A helical minibinder against Cas2

An arginine stands near the start of a helix in Cas2, a CRISPR-associated endoribonuclease from Clostridiaceae, at a site it shares with other basic residues, tyrosines and asparagines. This site was the target of an 88-residue minibinder.

Target sequence: MIKGIVAYDITNNRYRNRLSKILENYAQRVQYSLFEFELPQDVHNKMLQDIEKLYRSYITYAYNAGNVDELTKSIRIYYMCEGCINKRLIYDYGKGDKKDKFII

Starting binder: SRAAAEAYVQEQKAIFIAKLRKAKSKDEARDLFWQFMDTVGNKLGSEGHQSGLGPQVEAYLNRLDEIYTKRPDYVLATGDVDVMEQPD

Predicted starting complex, target first:
């Protein structure tokens, strides 16, 4: 299993929505622009192909529209080992009955 | 020109619908829909930069994206990419 996160700062609504729909097929949304995935290698490779195709389309659009701010936006993928993902800390408001880790 | 832009969109709609009828999966249909949007946006967005139609093309694509987001199965089943004025 390949584990990691996808983070992005795409501001164009159409391409952000398109990216979200792609990622929902592969990963769990954990914040507005942050997804966590755990995938077999072949499914992970498919996800990368879909993300790359989306990003090329986005850059082509942004270039043709002359929108230089959108050309600065990116998609980042970070990988985590099994032991590292088990150590993550989550700070949540309003989760009174969950077993949360609290670090000061 | 506006008439040329509208004719181009109708031509691309016909191509999209023809390809959509041959699609073998929802993923393929979705990719065809996104290809339609990219093709229209790149062609008319480039010409709109020179001709002033850019805002109208953006409004069309934004509205179509909203419709697809709300009813993706409808759009992919019918190929309906006409943006009809409707009350929300």
């Amino acid at each position: 299993m390949i584990k990691g996160i996808v983070a992005y700062d795409i501001t164009n609504n159409r391409y952000r929505n398109r990216l979200s729909k792609i990622l929902e097929n592969y990963a769990q949304r954990v914040q507005y622009s942050l997804f966590e995935f755990e995938l077999p290698q072949d499914v992970h490779n498919k996800m990368l192909q879909d993300i790359e195709k989306l990003y090329r389309s986005y850059i082509t659009y942004a270039y043709n529209a002359g929108n230089v701010d959108e050309l600065t936006k990116s998609i980042r993928i970070y990988y985590m080992c099994e032991g590292c993902i088990n150590k993550r800390l989550i700070y949540d408001y309003g989760k009174g009955d969950k077993k949360d880790k609290f670090i000061i | 020109s506006r008439a040329a832009a509208e004719a181009y969109v109708q031509e691309q709609k016909a191509i999209f619908i023809a390809k959509l009828r041959k699609a073998k999966s929802k993923d393929e249909a979705r990719d065809l829909f996104w290809q339609f949007m990219d093709t229209v946006g790149n062609k008319l967005g480039s010409e709109g930069h020179q001709s002033g139609l850019g805002p109208q093309v953006e409004a069309y694509l934004n509205r179509l994206d909203e419709i697809y987001t709300k009813r993706p199965d409808y759009v992919l089943a019918t190929g309906d990419v006409d943006v009809m004025e409707q009350p929300d």

All structures and outcomes here came from computational prediction, not from experiment.

In the starting model, binder helix 3 met that arginine, target Arg14, through Glu58, Leu61, Asn62 and Asp65. On binder helix 2, Trp34 lay against target Arg18, Lys21 and Ile22, while Asp38 paired with target Arg18 and Asp31 with target Lys53. Each mutant was made from, and compared with, the best design so far, called the template. All swaps were in the binder.

(1) Due to Trp34→Tyr, the predicted interaction was undermined. The tryptophan had spanned target Arg18, Lys21 and Ile22, whereas the tyrosine reached only Arg18. The smaller ring probably covered too little of the surface formed by the isoleucine and the aliphatic stems of the two basic residues.

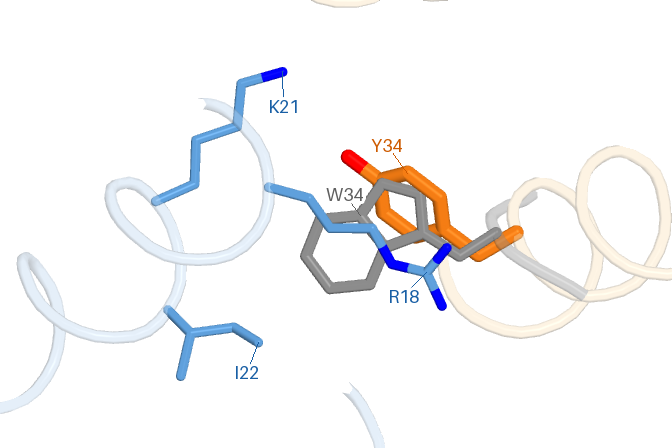
Trp34→Tyr beside target Arg18, Lys21 and Ile22, with the old side chain gray, the new one orange and target residues blue. Only one of the repeated predictions is pictured each time, with dashes for its possible hydrogen bonds; the description keeps to bonds found in a majority of the models.

(2) Binding of the target after Ser46→Tyr/His49→Arg/Asn62→Asp was predicted to improve. Tyr46 rested on target Asn64, which the serine had only grazed, and Arg49 reached target Ala65 and Gly66, where the histidine had found no steady partner. Asp62 turned a hydrogen bond with target Arg14 into a salt bridge. Longer reach and complementary charge could both have helped, but their shares were not separated. This mutant became the template.

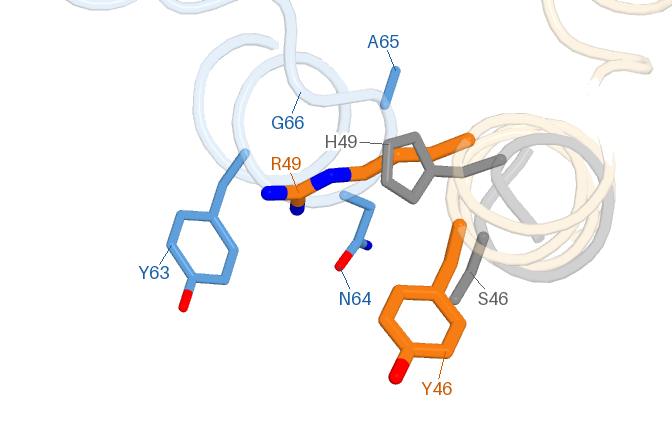
His49→Arg and Ser46→Tyr beside target Tyr63, Asn64, Ala65 and Gly66.

(3) The modelled grip of the Tyr46→Leu/Glu58→Trp/Leu61→Met mutant loosened greatly, and no reliable placement was found. In the template, Glu58 had formed a salt bridge with target Arg14 and hydrogen bonds with target Tyr61 and Asn67. A bulky, neutral indole could hardly reproduce that network, although the other two swaps may also have contributed.

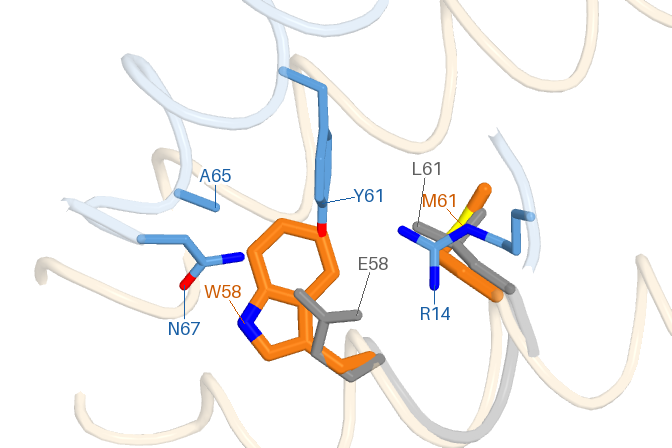
Glu58→Trp and Leu61→Met, laid onto the template's pose, with target Arg14, Tyr61, Ala65 and Asn67.

(4) Under Gly45→Ala/Arg49→Ile/Leu61→Ser, interaction with the target was predicted to be strongly disfavoured, and the binding position became uncertain. Binder Leu61 had lain against target Arg14 and Tyr61, and serine offered much less nonpolar surface. Isoleucine lacked the reach of Arg49, while alanine added a methyl near the target. This mutant alone could not show which swap mattered.

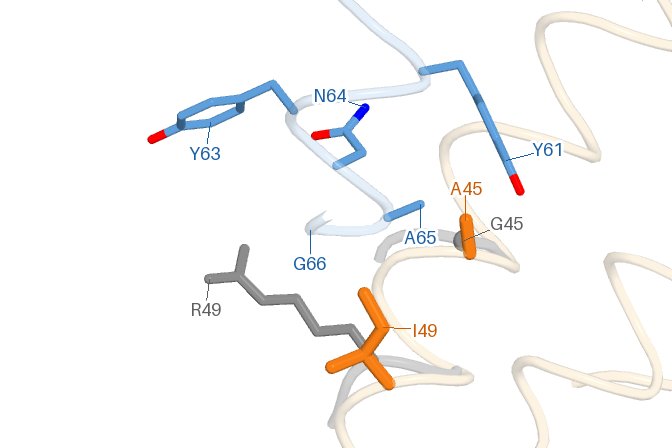
Arg49→Ile and Gly45→Ala, laid onto the template's pose, with target Tyr61 and Tyr63 through Gly66.

(5) In the Asp65→Pro mutant, predicted recognition was far poorer than in the template, with no dependable model of the complex. The aspartate had leaned on target Arg14 and hydrogen-bonded to target Asn17. Proline removed the carboxylate and, having no backbone NH, may also have distorted binder helix 3.

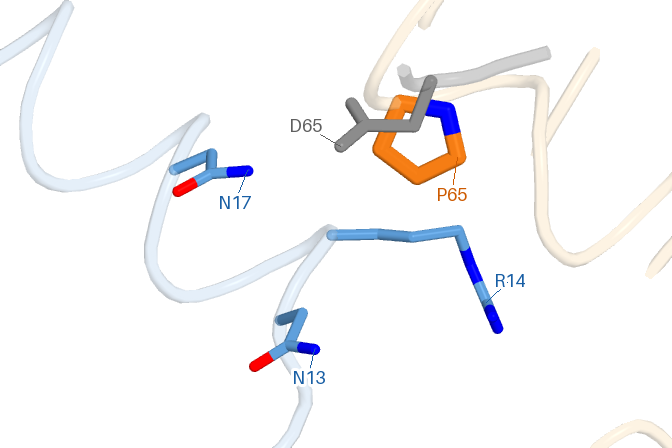
Asp65→Pro, laid onto the template's pose, with target Asn13, Arg14 and Asn17.

(6) Given Asp38→Ala/Arg49→Phe/Leu61→Tyr, the binder was expected to bind far worse, and it could not be placed with confidence. Alanine could keep neither the salt bridge from Asp38 to target Arg18 nor its hydrogen bonds to target Tyr15 and Ser57. Two other contact residues became aromatic at the same time, so the cause remained ambiguous.

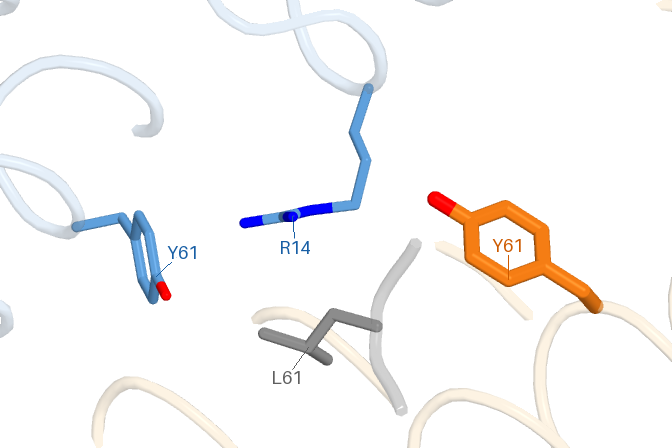
Leu61→Tyr, laid onto the template's pose, with target Arg14 and Tyr61.

(7) With Glu58→Lys, the computed interaction was weakened. The salt bridge to target Arg14 and the hydrogen bonds to target Tyr61 and Asn67 disappeared, and the lysine merely brushed target Tyr61 and Glu70. Despite the nearby glutamate, this position appeared to suit an acid that could pair with the arginine.

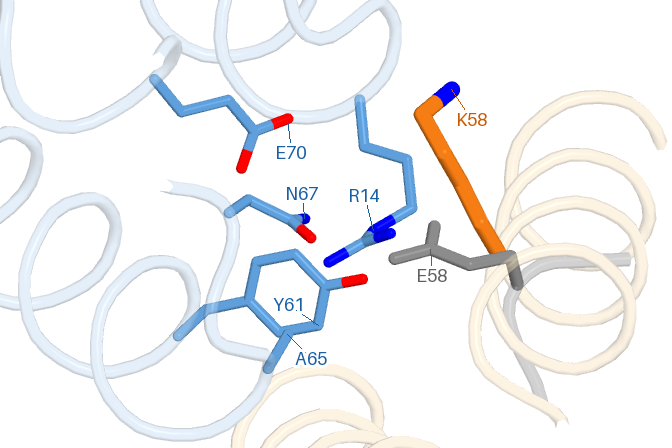
Glu58→Lys among target Arg14, Tyr61, Ala65, Asn67 and Glu70.

(8) Binding after Leu61→Tyr alone was predicted to deteriorate sharply, leaving no trustworthy arrangement of the two chains. The leucine had fitted against target Arg14 and Tyr61, in a space that probably did not suit a longer, rigid ring with a polar tip. This swap by itself was enough to give a loss like that of mutant 6.

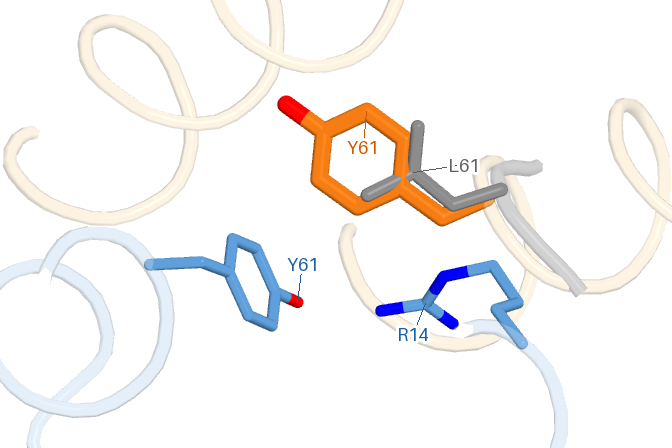
Leu61→Tyr beside target Arg14 and Tyr61.

(9) The grip of the Arg30→Phe/Gly41→Thr/Val57→Ala mutant was computed to loosen greatly, and its placement was unreliable. Arg30 had only skimmed target Asn25, Gly41 had skimmed target Tyr61, and Val57 had no steady partner, so lost contacts did not explain the result. Crowding by the threonine or a disturbed binder core were possible causes.

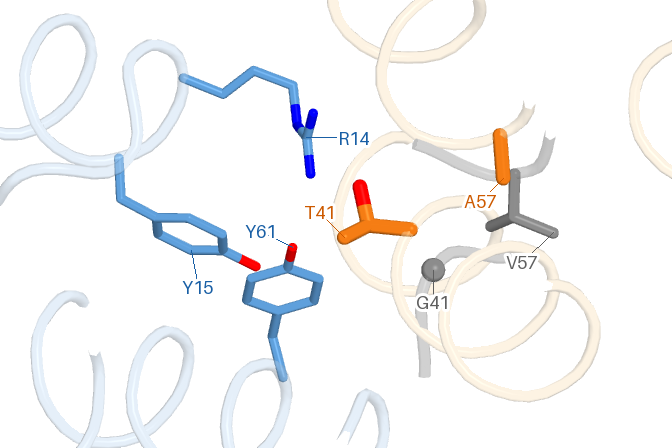
Gly41→Thr and Val57→Ala with target Arg14, Tyr15 and Tyr61.

(10) Under Asp38→Trp/Asn42→Thr/Arg49→Gln, the modelled interaction was heavily disfavoured, and no convincing complex emerged. A large indole replaced the small acid that had engaged target Tyr15, Arg18 and Ser57. This was a plausible cause, but was not separated from the shortening of Arg49 or the swap of the lightly engaged Asn42.

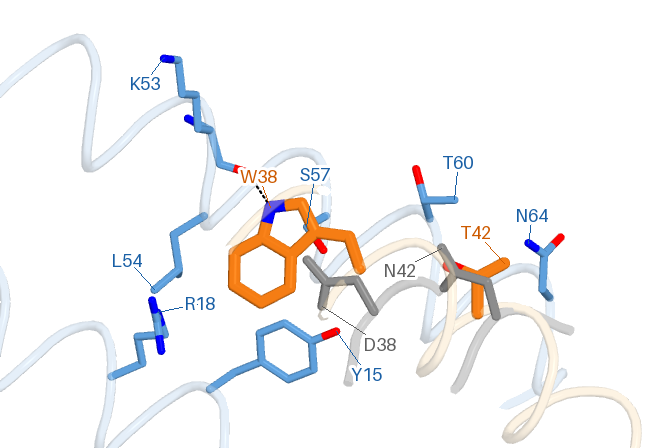
Asp38→Trp and Asn42→Thr with target Tyr15, Arg18, Lys53, Leu54, Ser57, Thr60 and Asn64.

(11) In the Gly45→Ala mutant, predicted recognition was improved over the template. The glycine had scarcely reached target Tyr61, Asn64 and Ala65, whereas the alanine nestled against all three. Its methyl probably filled a small gap and may have steadied helix 2. Binder Arg49 gained a hydrogen bond to the backbone of target Tyr63, while Tyr46 eased away from target Asn64 and Asp65 lost its bond to target Asn17. The loss in mutant 4 thus seemed to lie with its other swaps. This mutant became the template.

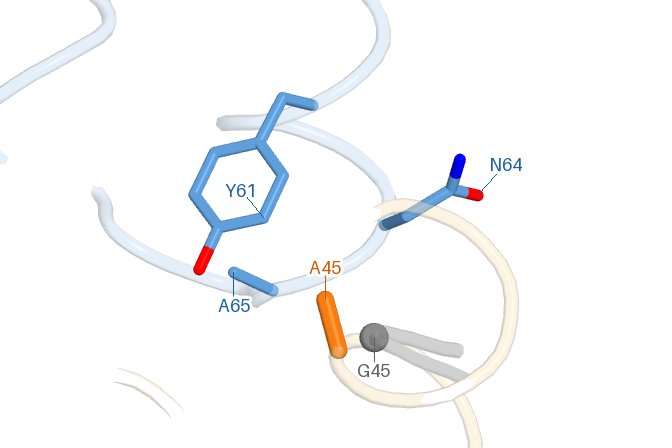
Gly45→Ala beside target Tyr61, Asn64 and Ala65.

(12) Given Trp34→Tyr/Asn42→Pro/Arg49→Asn, the binder was expected to bind worse. Tyr34 again reached only target Arg18, and the short Asn49 kept target Ala65 but lost Gly66 and the backbone of Tyr63. Pro42 settled against target Thr60 and Asn64, but the binder shifted and its Asp38 lost the bond to target Tyr15. The new contacts apparently did not make up for the old.

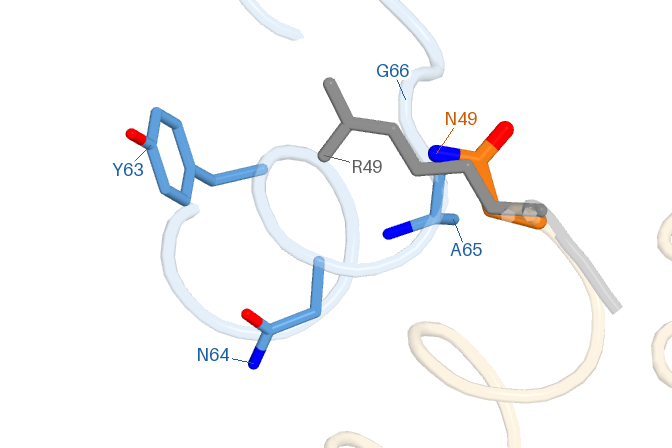
Arg49→Asn beside target Tyr63, Asn64, Ala65 and Gly66.

(13) Due to Arg30→Tyr/Arg49→Tyr/Leu61→Gln, the predicted interaction was severely undermined, and the binder's position was left in doubt. The swaps removed the guanidinium that had reached the backbone of target Tyr63 and put a polar amide in place of the leucine against target Arg14 and Tyr61. Either could have been costly, while Arg30 had made only glancing contacts.

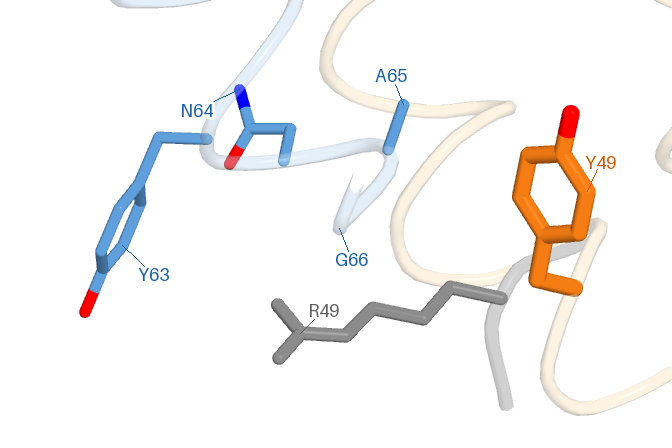
Arg49→Tyr, laid onto the template's pose, with target Tyr63 through Gly66.

(14) Binding after Glu58→Tyr/Leu61→Arg/Gln86→Gly was computed to deteriorate steeply, with no credible placement. The mutant lost one salt-bridge partner of target Arg14 and introduced a positive charge at a position that had touched it. Repulsion was a reasonable, though unisolated, explanation. Gln86, in a binder loop, had only grazed target Tyr32.

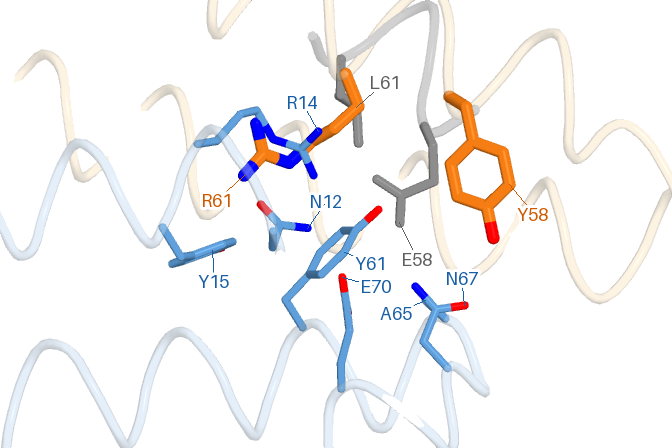
Glu58→Tyr and Leu61→Arg, laid onto the template's pose, among target residues including Arg14, Tyr61, Asn67 and Glu70.

(15) The predicted grip of the Asp38→Met mutant loosened greatly. Methionine lost the salt bridge to target Arg18 and made only faint contact with target Tyr15 and Ser57, the aspartate's hydrogen-bond partners. The binder shifted, its Asp31 taking up target Arg18 and its Trp34 leaving target Ile22 for Arg14 and Tyr15. With the alanine and tryptophan mutants, this suggested that the polar cluster needed a carboxylate.

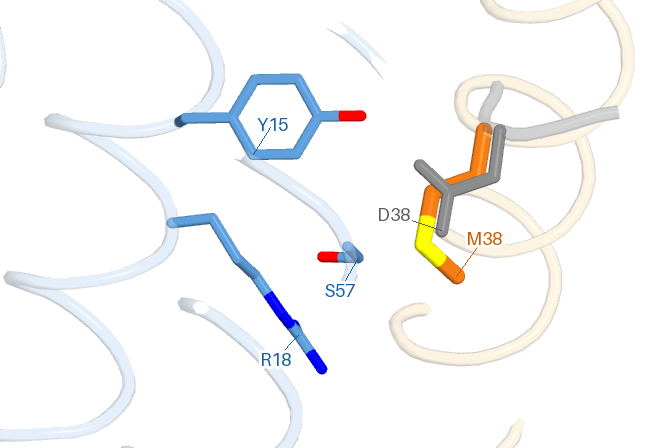
Asp38→Met beside target Tyr15, Arg18 and Ser57.

(16) Under Trp34→Tyr/Pro72→Phe/Asp80→Asn, the modelled interaction was essentially unaffected. Tyr34 once more touched only target Arg18, Asn80 lost the aspartate's contact with target Lys21, and position 72 had no steady partner before or after. Binder Asp73, however, gained a salt bridge to target Lys21, which may have offset the smaller ring. The template was retained.

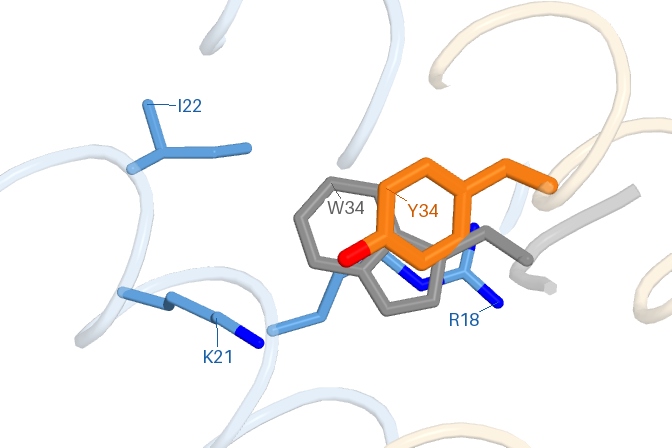
Trp34→Tyr with target Arg18, Lys21 and Ile22.

(17) In the Met37→Gln/Tyr46→Phe/Asp62→Asn mutant, predicted recognition was poorer than in the template. Gln37 gained a hydrogen bond to target Arg18, and Phe46 touched target Asn64 as lightly as the tyrosine had. Asn62 reduced the salt bridge with target Arg14 to a hydrogen bond, and binder Glu58 traded its bond to target Asn67 for one to Asn12. The result fitted a preference for charge at position 62 without proving it.

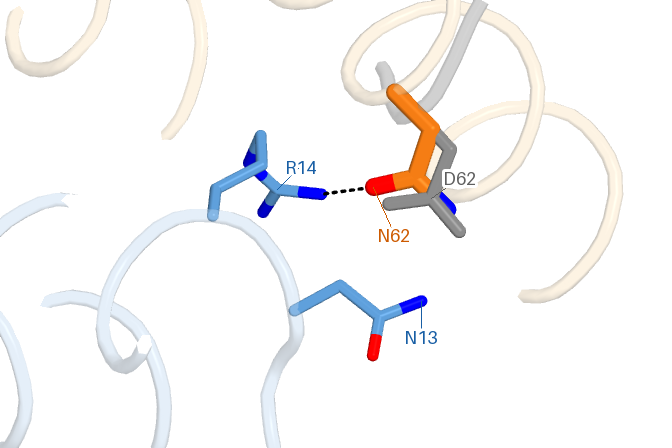
Asp62→Asn beside target Asn13 and Arg14.

(18) Given Asn42→Gly/Asp65→Ser/Pro87→Ala, the binder was expected to bind worse. Direct contacts changed little: position 42 stayed marginal, Ser65 still lay on target Arg14, and position 87 had no steady partner. Yet the binder shifted, parting its Asp38 from target Arg18, Trp34 from target Ile22 and Ala45 from target Asn64. A more flexible helix 2 or the loss of an acid near target Arg14 might have been responsible.

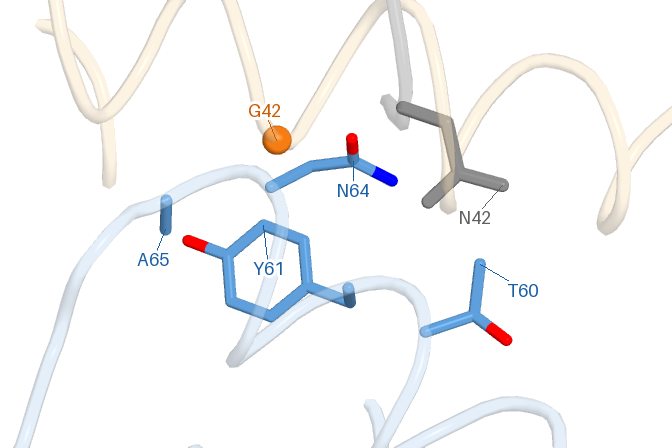
Asn42→Gly beside target Thr60, Tyr61, Asn64 and Ala65.

The best design overall was mutant 11, carrying Gly45→Ala/Ser46→Tyr/His49→Arg/Asn62→Asp. It was predicted to bind far better than the starting design, and its interface was modelled with confidence.

Final binder: SRAAAEAYVQEQKAIFIAKLRKAKSKDEARDLFWQFMDTVGNKLAYEGRQSGLGPQVEAYLDRLDEIYTKRPDYVLATGDVDVMEQPD

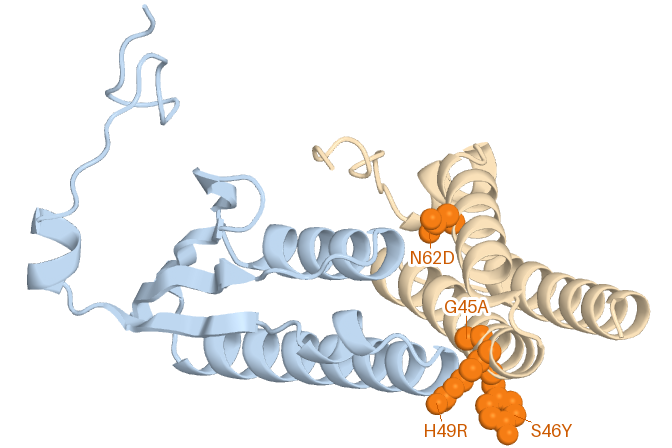
The final complex, with the target pale blue, the binder pale orange and the side chains that differ from the start as orange spheres.

The predictions favoured acids facing the target's arginines: binder Asp38 at Arg18, Tyr15 and Ser57, and binder Glu58 and Asp62 at Arg14, with Asp65 alongside. They also favoured nonpolar groups of matched size: leucine at binder position 61 against target Arg14 and Tyr61, alanine at 45 against target Tyr61, Asn64 and Ala65, and tryptophan at 34 across target Arg18, Lys21 and Ile22, although tyrosine was tolerated there in one combination. At the edges, binder Arg49 reached the backbone of target Tyr63, and binder Asp80, Val81 and Val83 met target Lys21. The support for Arg49 and Asp62 came only from combined swaps. The clearest things to avoid, on these predictions, were a nonpolar side chain at binder position 38, a positive charge at 58, a tyrosine at 61 and a proline at 65.